# Shaping a nanobody against the mRNA interferase RelE/StbE

The target is an archaeal mRNA interferase, RelE/StbE.

Target sequence: MSYSLFISSECKKEIKKLTRKNVQLENILEKKIKDILENPTRFKPLRNELAGHYRVHIMTSFVLIFTVDLEERTVSLVHFSHHDDAYKR

Starting nanobody, numbered sequentially along the chain: QVQLVESGGGLVQAGGTLKLSCAASGSLSYNSTLAWYRQAPGKQRELVASIAGGFVKDYADSVKGRFTISKDNAENTLYLRMNSLKPEDTAVYYCKARIRRRGRAYNYWGQGTQVTVSS

Predicted complex (target, then binder):
């Protein structure tokens, strides 16, 4: 069974901004998201106050944050940013 | 509170092309996955194609390379362009929106549009 995908409006804006003139990044991100949807539990979850959150790197320079709801079988994209900008938050 | 209305179905000869439309009344801007399903007589409803965030597309193996899903951001409308149609594609096609609001997921379905492909 495949997982359904949700993307927050903030994450959608971040993706649009960062991929606007970077087709390679857009393609790699799409492929990674499909990999996540195939089997989100193969990724290591974060711990403590971020339980249920996952972080993956895209092209070494970008970070994608997502959550997994096993019961609803959904993956939710929360944040996508350049690695340097991720530390400002 | 979201209504979905499909259009563009009809009778077409094998090898032909159709473009289905699904107009949404209501907001689809948040946390939505849009999809086309189909149901042939005597069969279970099956996923045909989906698009998440206007960006991540997926297709059933039986339609890959022939069908294209897309969304018009300005018109709040989902499309399915169907090329190289086969009699096996004959079905009622349904539009679906899965919307997440306040941590809950809601499913909305259209009423369907008939596609008939004659040999």
């Amino acid at each position: 069974m495949s997982y359904s995908l949700f993307i927050s409006s903030e994450c959608k804006k971040e993706i649009k901004k960062l991929t606007r003139k970077n087709v390679q990044l857009e393609n790699i991100l799409e492929k990674k998201i499909k990999d996540i949807l195939e089997n989100p539990t193969r990724f290591k979850p974060l711990r403590n106050e971020l339980a249920g959150h996952y972080r993956v790197h895209i092209m070494t320079s970008f970070v994608l944050i997502f959550t997994v709801d096993l019961e609803e079988r959904t993956v939710s994209l929360v944040h996508f940013s350049h690695h340097d900008d991720a530390y400002k938050r | 509170q979201v209504q979905l209305v499909e259009s563009g179905g009809g009778l077409v000869q094998a090898g032909g092309t159709l473009k289905l439309s699904c107009a949404a009344s209501g907001s689809l801007s948040y946390n939505s996955t849009l999809a086309w399903y189909r149901q042939a007589p005597g069969k279970q409803r099956e996923l045909v194609a989906s698009i998440a965030g206007g960006f991540v597309k997926d297709y059933a193996d039986s339609v890959k390379g022939r069908f294209t899903i897309s969304k018009d951001n300005a018109e709040n409308t989902l499309y399915l362009r169907m090329n190289s149609l086969k009699p096996e594609d004959t079905a009622v096609y349904y539009c679906k929106a899965r919307i997440r609001r306040r941590g809950r997921a809601y499913n909305y379905w259209g009423q369907g549009t008939q596609v008939t492909v004659s040999s």

All structures and binding effects described here are computed, and none has been measured.

## CDR2, CDR1 and the target's helices and strand

Consider Asp58Asn, in the binder's CDR2. The starting design has no reliable placement on the target, so Asp58 has no contacts to read. Predicted affinity rises, and this variant becomes the working design. Asn58 only grazes target Lys34, too little to explain the gain.

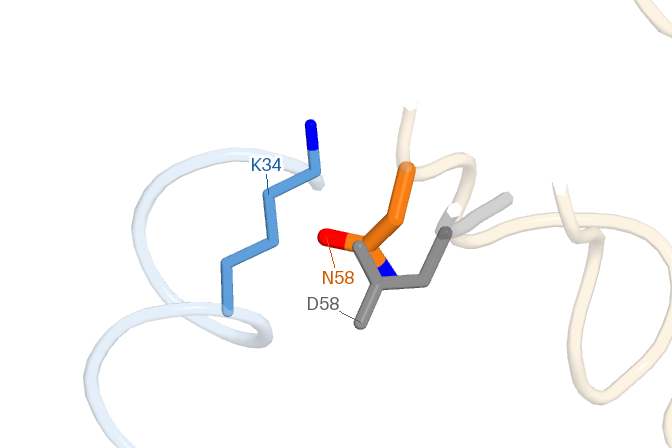
Asp58Asn beside target Lys34, with the old side chain gray, the new one orange and the target blue. Throughout, dashed lines are the polar contacts of just the one model drawn; the discussion ignores those that don't recur across predictions.

Next is Thr33Asn in CDR1, where the threonine has no lasting contact. Against the working design, the variant is predicted to bind tighter, and it is kept. Asn33 rests on target Ser4 and Leu5 and hydrogen-bonds to the Leu5 backbone, so its longer side chain apparently reaches a strand that threonine cannot. Contacts also shift elsewhere, with binder Arg100 settling on target Phe6.

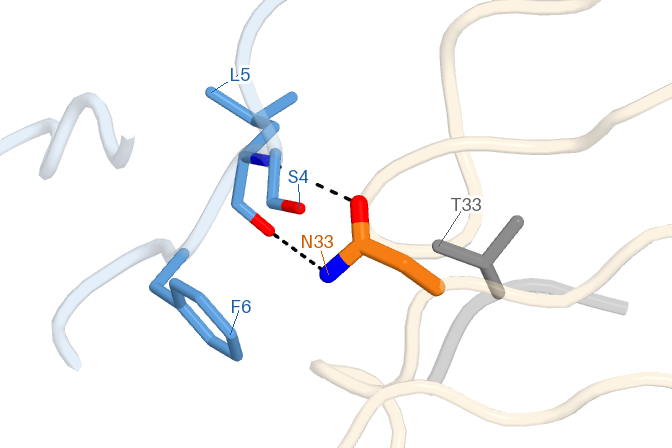
Thr33Asn with target Ser4, Leu5 and Phe6.

Phe55Asp replaces a CDR2 ring lying against Glu26, Leu29, Glu30 and Ile33 on a target helix. The variant is expected to bind far less strongly and is dropped. No dependable placement remains, probably because a small, charged side chain cannot cover the hydrophobic patch and is repelled by its glutamates.

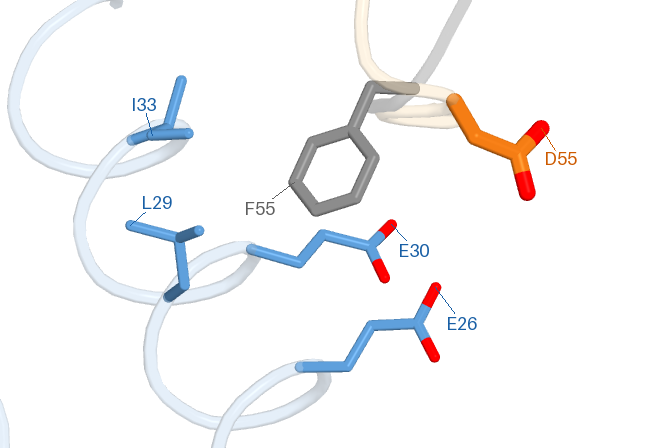
Phe55Asp, overlaid on the earlier pose, with target Glu26, Leu29, Glu30 and Ile33.

## Around target Phe6 and Ile7

Arg100Asn shortens a CDR3 residue that lies on target Phe6 and hydrogen-bonds to Thr74 and Ser76. With this mutation the modelled complex is weaker, so arginine stays. Asn100 keeps only the Thr74 bond, and seems too short to span these partners.

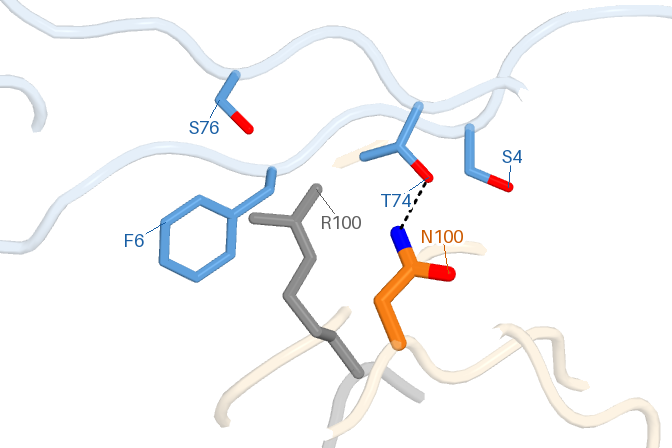
Arg100Asn with target Ser4, Phe6, Thr74 and Ser76.

The binder is then altered by Asn31Leu in CDR1. Asn31 contacts target Phe6 and Ile7 and hydrogen-bonds to the Ile7 backbone. The predicted grip loosens, and the mutation is discarded. Leu31 merely brushes Phe6, and binder Tyr30 leaves target Lys12. Leucine is similar in size but nonpolar, which points to the lost hydrogen bond.

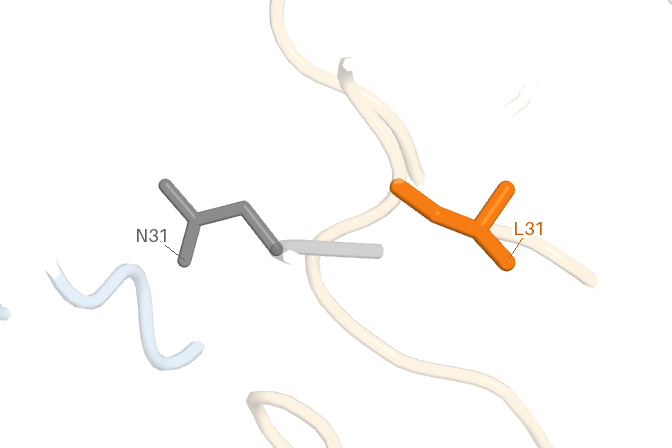
Asn31Leu, with the old binder overlaid on the new pose and no target residue near enough to draw.

The next trial pairs Tyr30Asp with Gly53Ser. Tyr30 lies against target Ile7 and Lys12, while Gly53 in CDR2 skims Leu5 and Ile7. The computed interaction benefits, and both are carried forward. Asp30 forms a salt bridge and a backbone hydrogen bond with Lys12, while Ser53 fits against Leu5 and Ile7 and bonds to the Leu5 backbone. Charge pairing and a snugger fit could both help, but this trial cannot separate them.

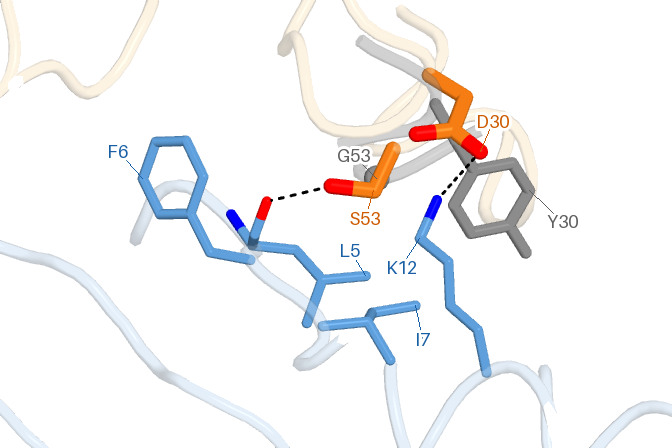
Tyr30Asp and Gly53Ser with target Leu5, Phe6, Ile7 and Lys12.

## The target's Glu72 loop and helical face

Consider Arg98Tyr with Gly103Ser, both in CDR3. Arg98 hydrogen-bonds to target Ser4 and the backbone of Glu72, a residue that Gly103 just reaches. Predicted affinity falls sharply, and neither is kept. The binder has no reliable placement. A rigid ring might fit poorly, or the loop might need glycine's flexibility.

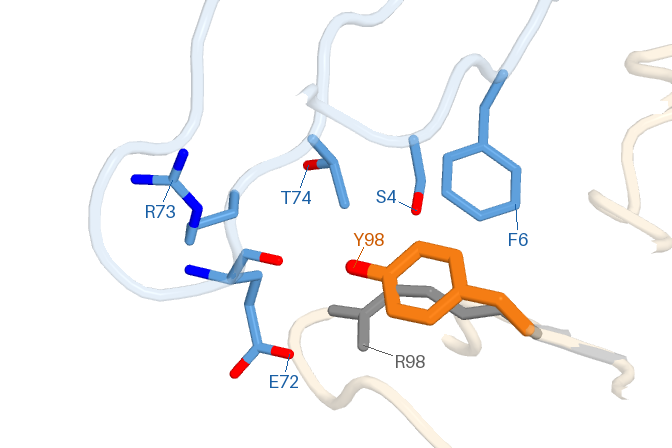
Arg98Tyr, overlaid on the earlier pose, near target Ser4, Phe6 and Glu72.

Val56Met changes a CDR2 residue nestled among target Leu5, Glu30, Ile33 and Lys34. Against the working design, the variant binds much more weakly in the model, so valine stays. Met56 keeps only Ile33 and Lys34, and neighboring binder Phe55 loses target Glu26 and Leu29. The longer chain probably fits badly enough to disturb the ring beside it.

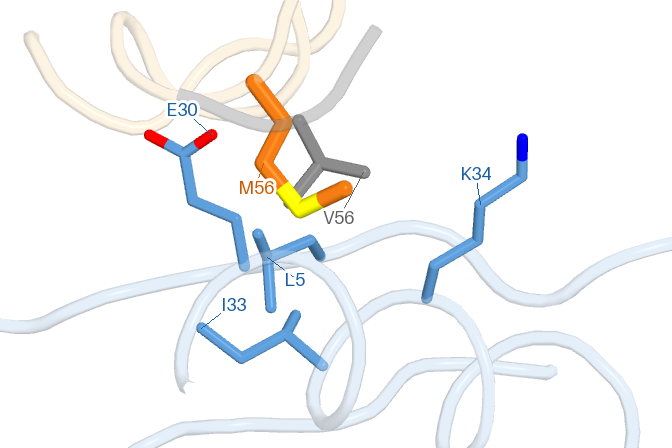
Val56Met with target Leu5, Glu30, Ile33 and Lys34.

Phe55Leu and Arg100Tyr come together. Phe55 now touches target Ile15 as well as its helical patch, and Arg100 holds target Phe6 and Ser76. The variant is expected to bind far less strongly and is set aside. It has no convincing pose. Leucine may cover too little surface, or tyrosine may substitute poorly for arginine, and neither can be blamed alone.

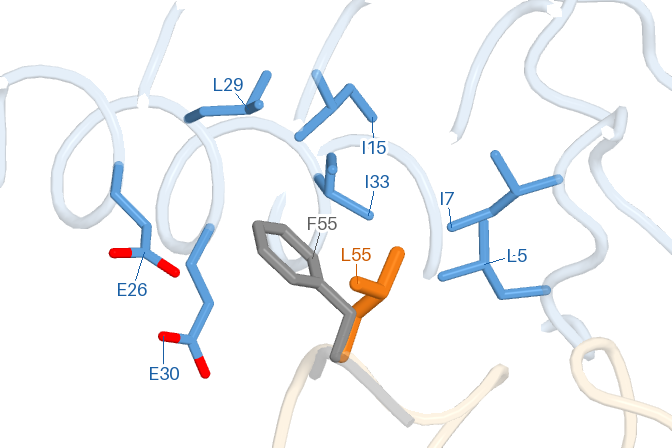
Phe55Leu, overlaid on the earlier pose, near target Ile15, Glu26, Leu29, Glu30 and Ile33.

## Along the target strand to Lys12

Asp30Tyr and Asn33Thr restore two starting residues. Asp30 pairs with target Lys12, while Asn33 contacts target Ser4 and bonds to the Leu5 backbone. With both mutations the predicted complex is much weaker, and the working design stands. No reliable pose survives, plausibly because two polar anchors go at once.

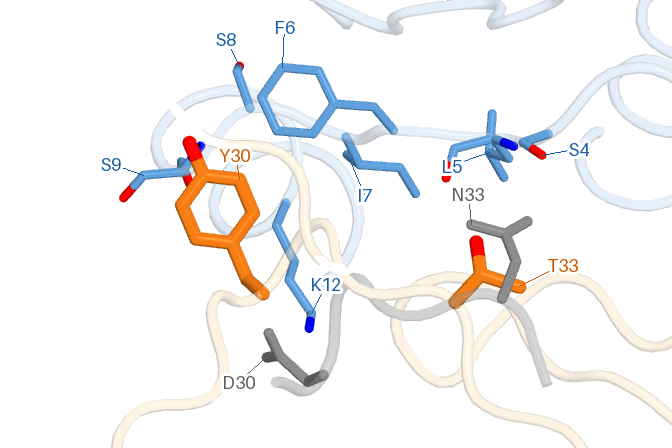
Asp30Tyr and Asn33Thr with target Ser4 through Ser9 and Lys12.

The binder is now altered by Asn33Thr alone, replacing the same link to target Ser4 and Leu5. Its modelled grip loosens, so Asn33 remains. Thr33 finds no steady partner, and binder Arg100 loses target Phe6 and Ser76, suggesting that Asn33 helps seat CDR3. The loss is smaller than with the pair, so Asp30 probably contributes too.

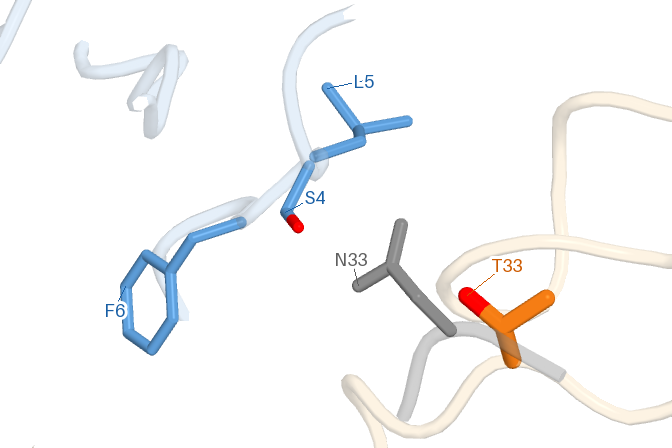
Asn33Thr with target Ser4, Leu5 and Phe6.

Asn31Val and Ser53Phe replace side chains that hydrogen-bond to the target backbone at Ile7 and Leu5, respectively. The computed interaction suffers badly, and both are dropped. The binder cannot be placed with confidence. Neither new side chain can make those bonds, and the ring may crowd the strand, though their separate effects are unknown.

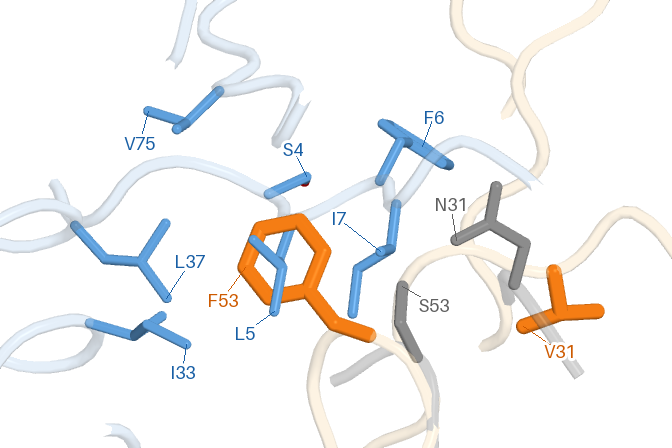
Asn31Val and Ser53Phe, overlaid on the earlier pose, near target Leu5, Phe6, Ile7 and Ile33.

Consider Gly54Asp, at a CDR2 position with no persistent contact. Predicted affinity rises, and Asp54 joins the working design. It lightly touches target Lys12, which gains a hydrogen bond to the backbone of binder Ser53 and loses its salt bridge with binder Asp30. Extra negative charge near the lysine may help, but these contacts only partly explain the result.

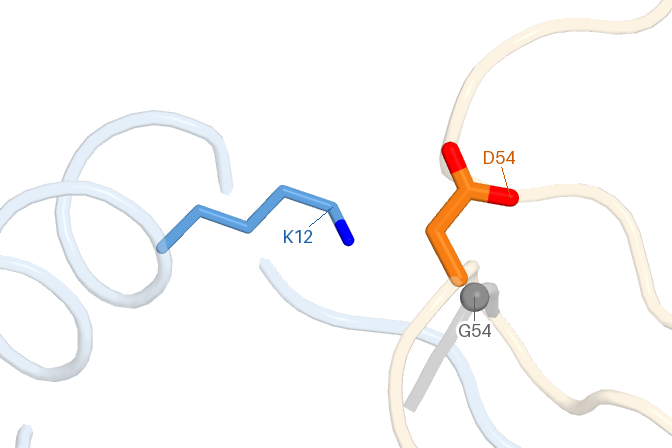
Gly54Asp beside target Lys12.

## CDR3 and CDR2 around the target strand

Arg100Asp reverses the charge of the binder residue spanning target Phe6 and Ser76. Against the working design, predicted binding is far weaker, and the mutation is rejected. Asp100 still touches Phe6 but bonds to the backbone of target Ser9, and the pose shifts, breaking binder Asn31's bond to target Ile7. As with asparagine here, a short side chain seems unable to replace arginine's reach.

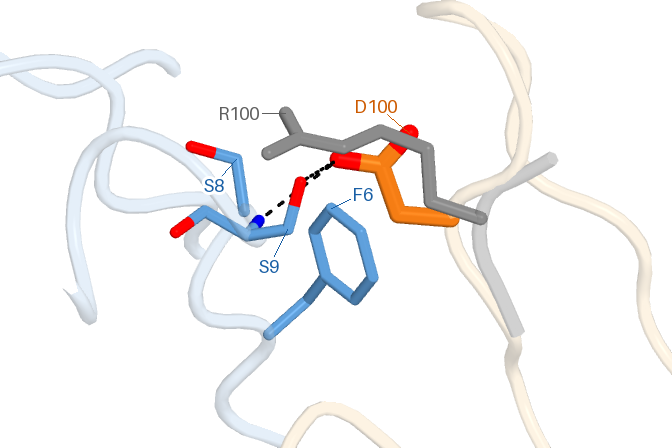
Arg100Asp, with the old binder overlaid on the new pose, beside target Phe6, Ser8 and Ser9.

Val56Ile is tried with Asn58Tyr. Val56 sits among target Leu5, Glu30, Ile33 and Lys34, while Asn58 skims Lys34. The variant is expected to bind much less strongly and is not kept. It lacks a trustworthy pose. Crowding at position 56 would agree with the methionine result, but the tyrosine could equally be responsible.

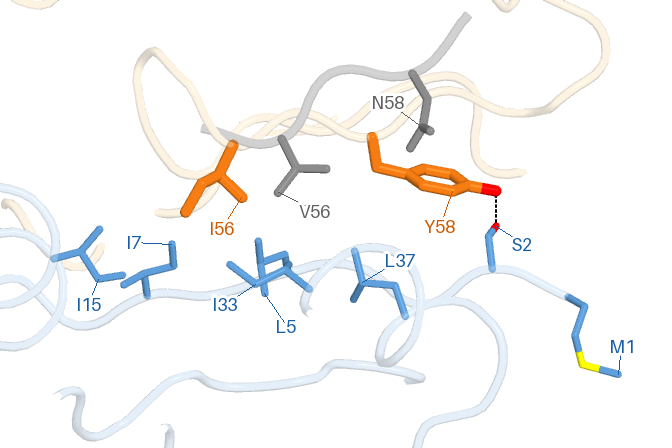
Val56Ile and Asn58Tyr with target residues including Leu5, Ile7, Ile33 and Leu37.

Ala52Leu and Ala105Val enlarge two small residues. Ala52 in CDR2 touches target Leu5, and the backbone of Ala105 in CDR3 bonds to target Glu72. With both introduced, the modelled complex is tighter, and both are kept. Those contacts persist, while Val105 adds packing against target Phe6 and binder Arg104 meets Glu72. Burying more nonpolar surface is a likely reason, although neither mutation is tested alone.

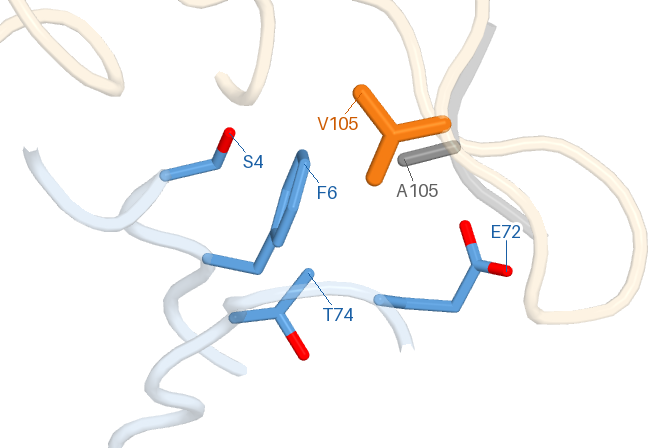
Ala105Val with target Ser4, Phe6, Glu72 and Thr74.

The binder is next altered by Arg98Thr. Arg98 now lies against target Ser4 and hydrogen-bonds to it. The predicted grip stays about as it was, and the working design keeps arginine. Thr98 only brushes target Ser4 and Phe6, and binder Arg104 and Val105 lose their new packing. These contacts appear dispensable here, which cautions against crediting Val105 for the previous gain.

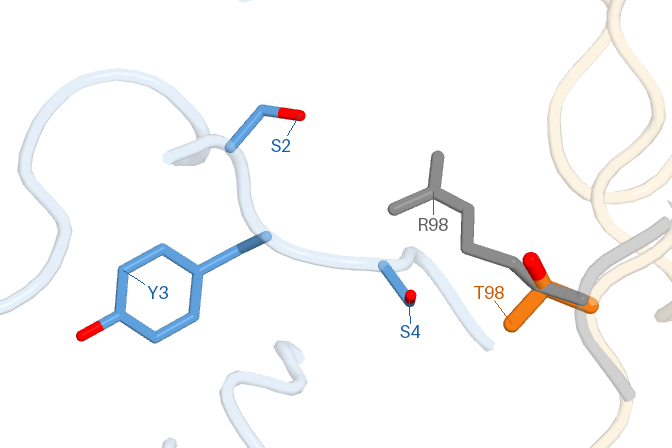
Arg98Thr with target Ser2, Tyr3 and Ser4.

## The whole interface

The best design carries Tyr30Asp, Thr33Asn, Ala52Leu, Gly53Ser, Gly54Asp, Asp58Asn and Ala105Val. It has a confidently modelled interface and is predicted to bind far better than the start.

Final sequence: QVQLVESGGGLVQAGGTLKLSCAASGSLSDNSNLAWYRQAPGKQRELVASILSDFVKNYADSVKGRFTISKDNAENTLYLRMNSLKPEDTAVYYCKARIRRRGRVYNYWGQGTQVTVSS

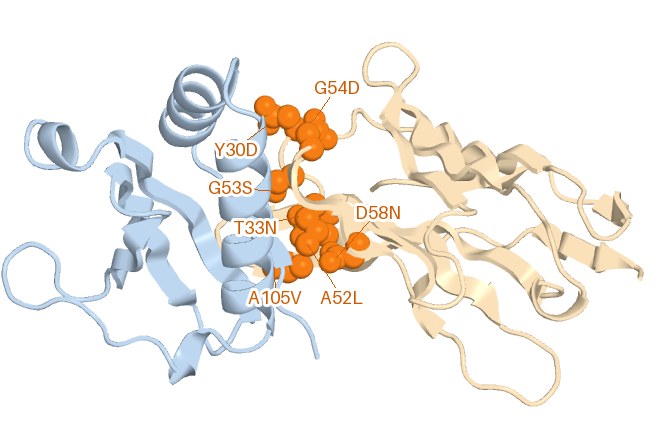
The final complex, with the target pale blue, the binder pale orange and side chains that differ from the start as orange spheres.

The predictions favor a binder that meets the target's strand from Ser4 to Ile7 with compact polar side chains. Binder Asn31, Asn33 and Ser53 all hydrogen-bond to its backbone, even though the strand's own side chains are largely hydrophobic. The helical face appears to suit nonpolar packing, with an aromatic ring at binder position 55 and a small valine at 56.

Around this core, the models favor a long arginine at binder position 100 across target Phe6 and Ser76, and acidic residues at 30 and 54 near target Lys12. Binder Leu52 and Val105 are favored as a pair, asparagine is preferred to aspartate at 58, and position 98 accepts either arginine or threonine.

The predictions argue against aspartate at 55, methionine at 56, short side chains at 100, and any exchange of the strand's hydrogen-bonding partners for side chains that cannot make those bonds.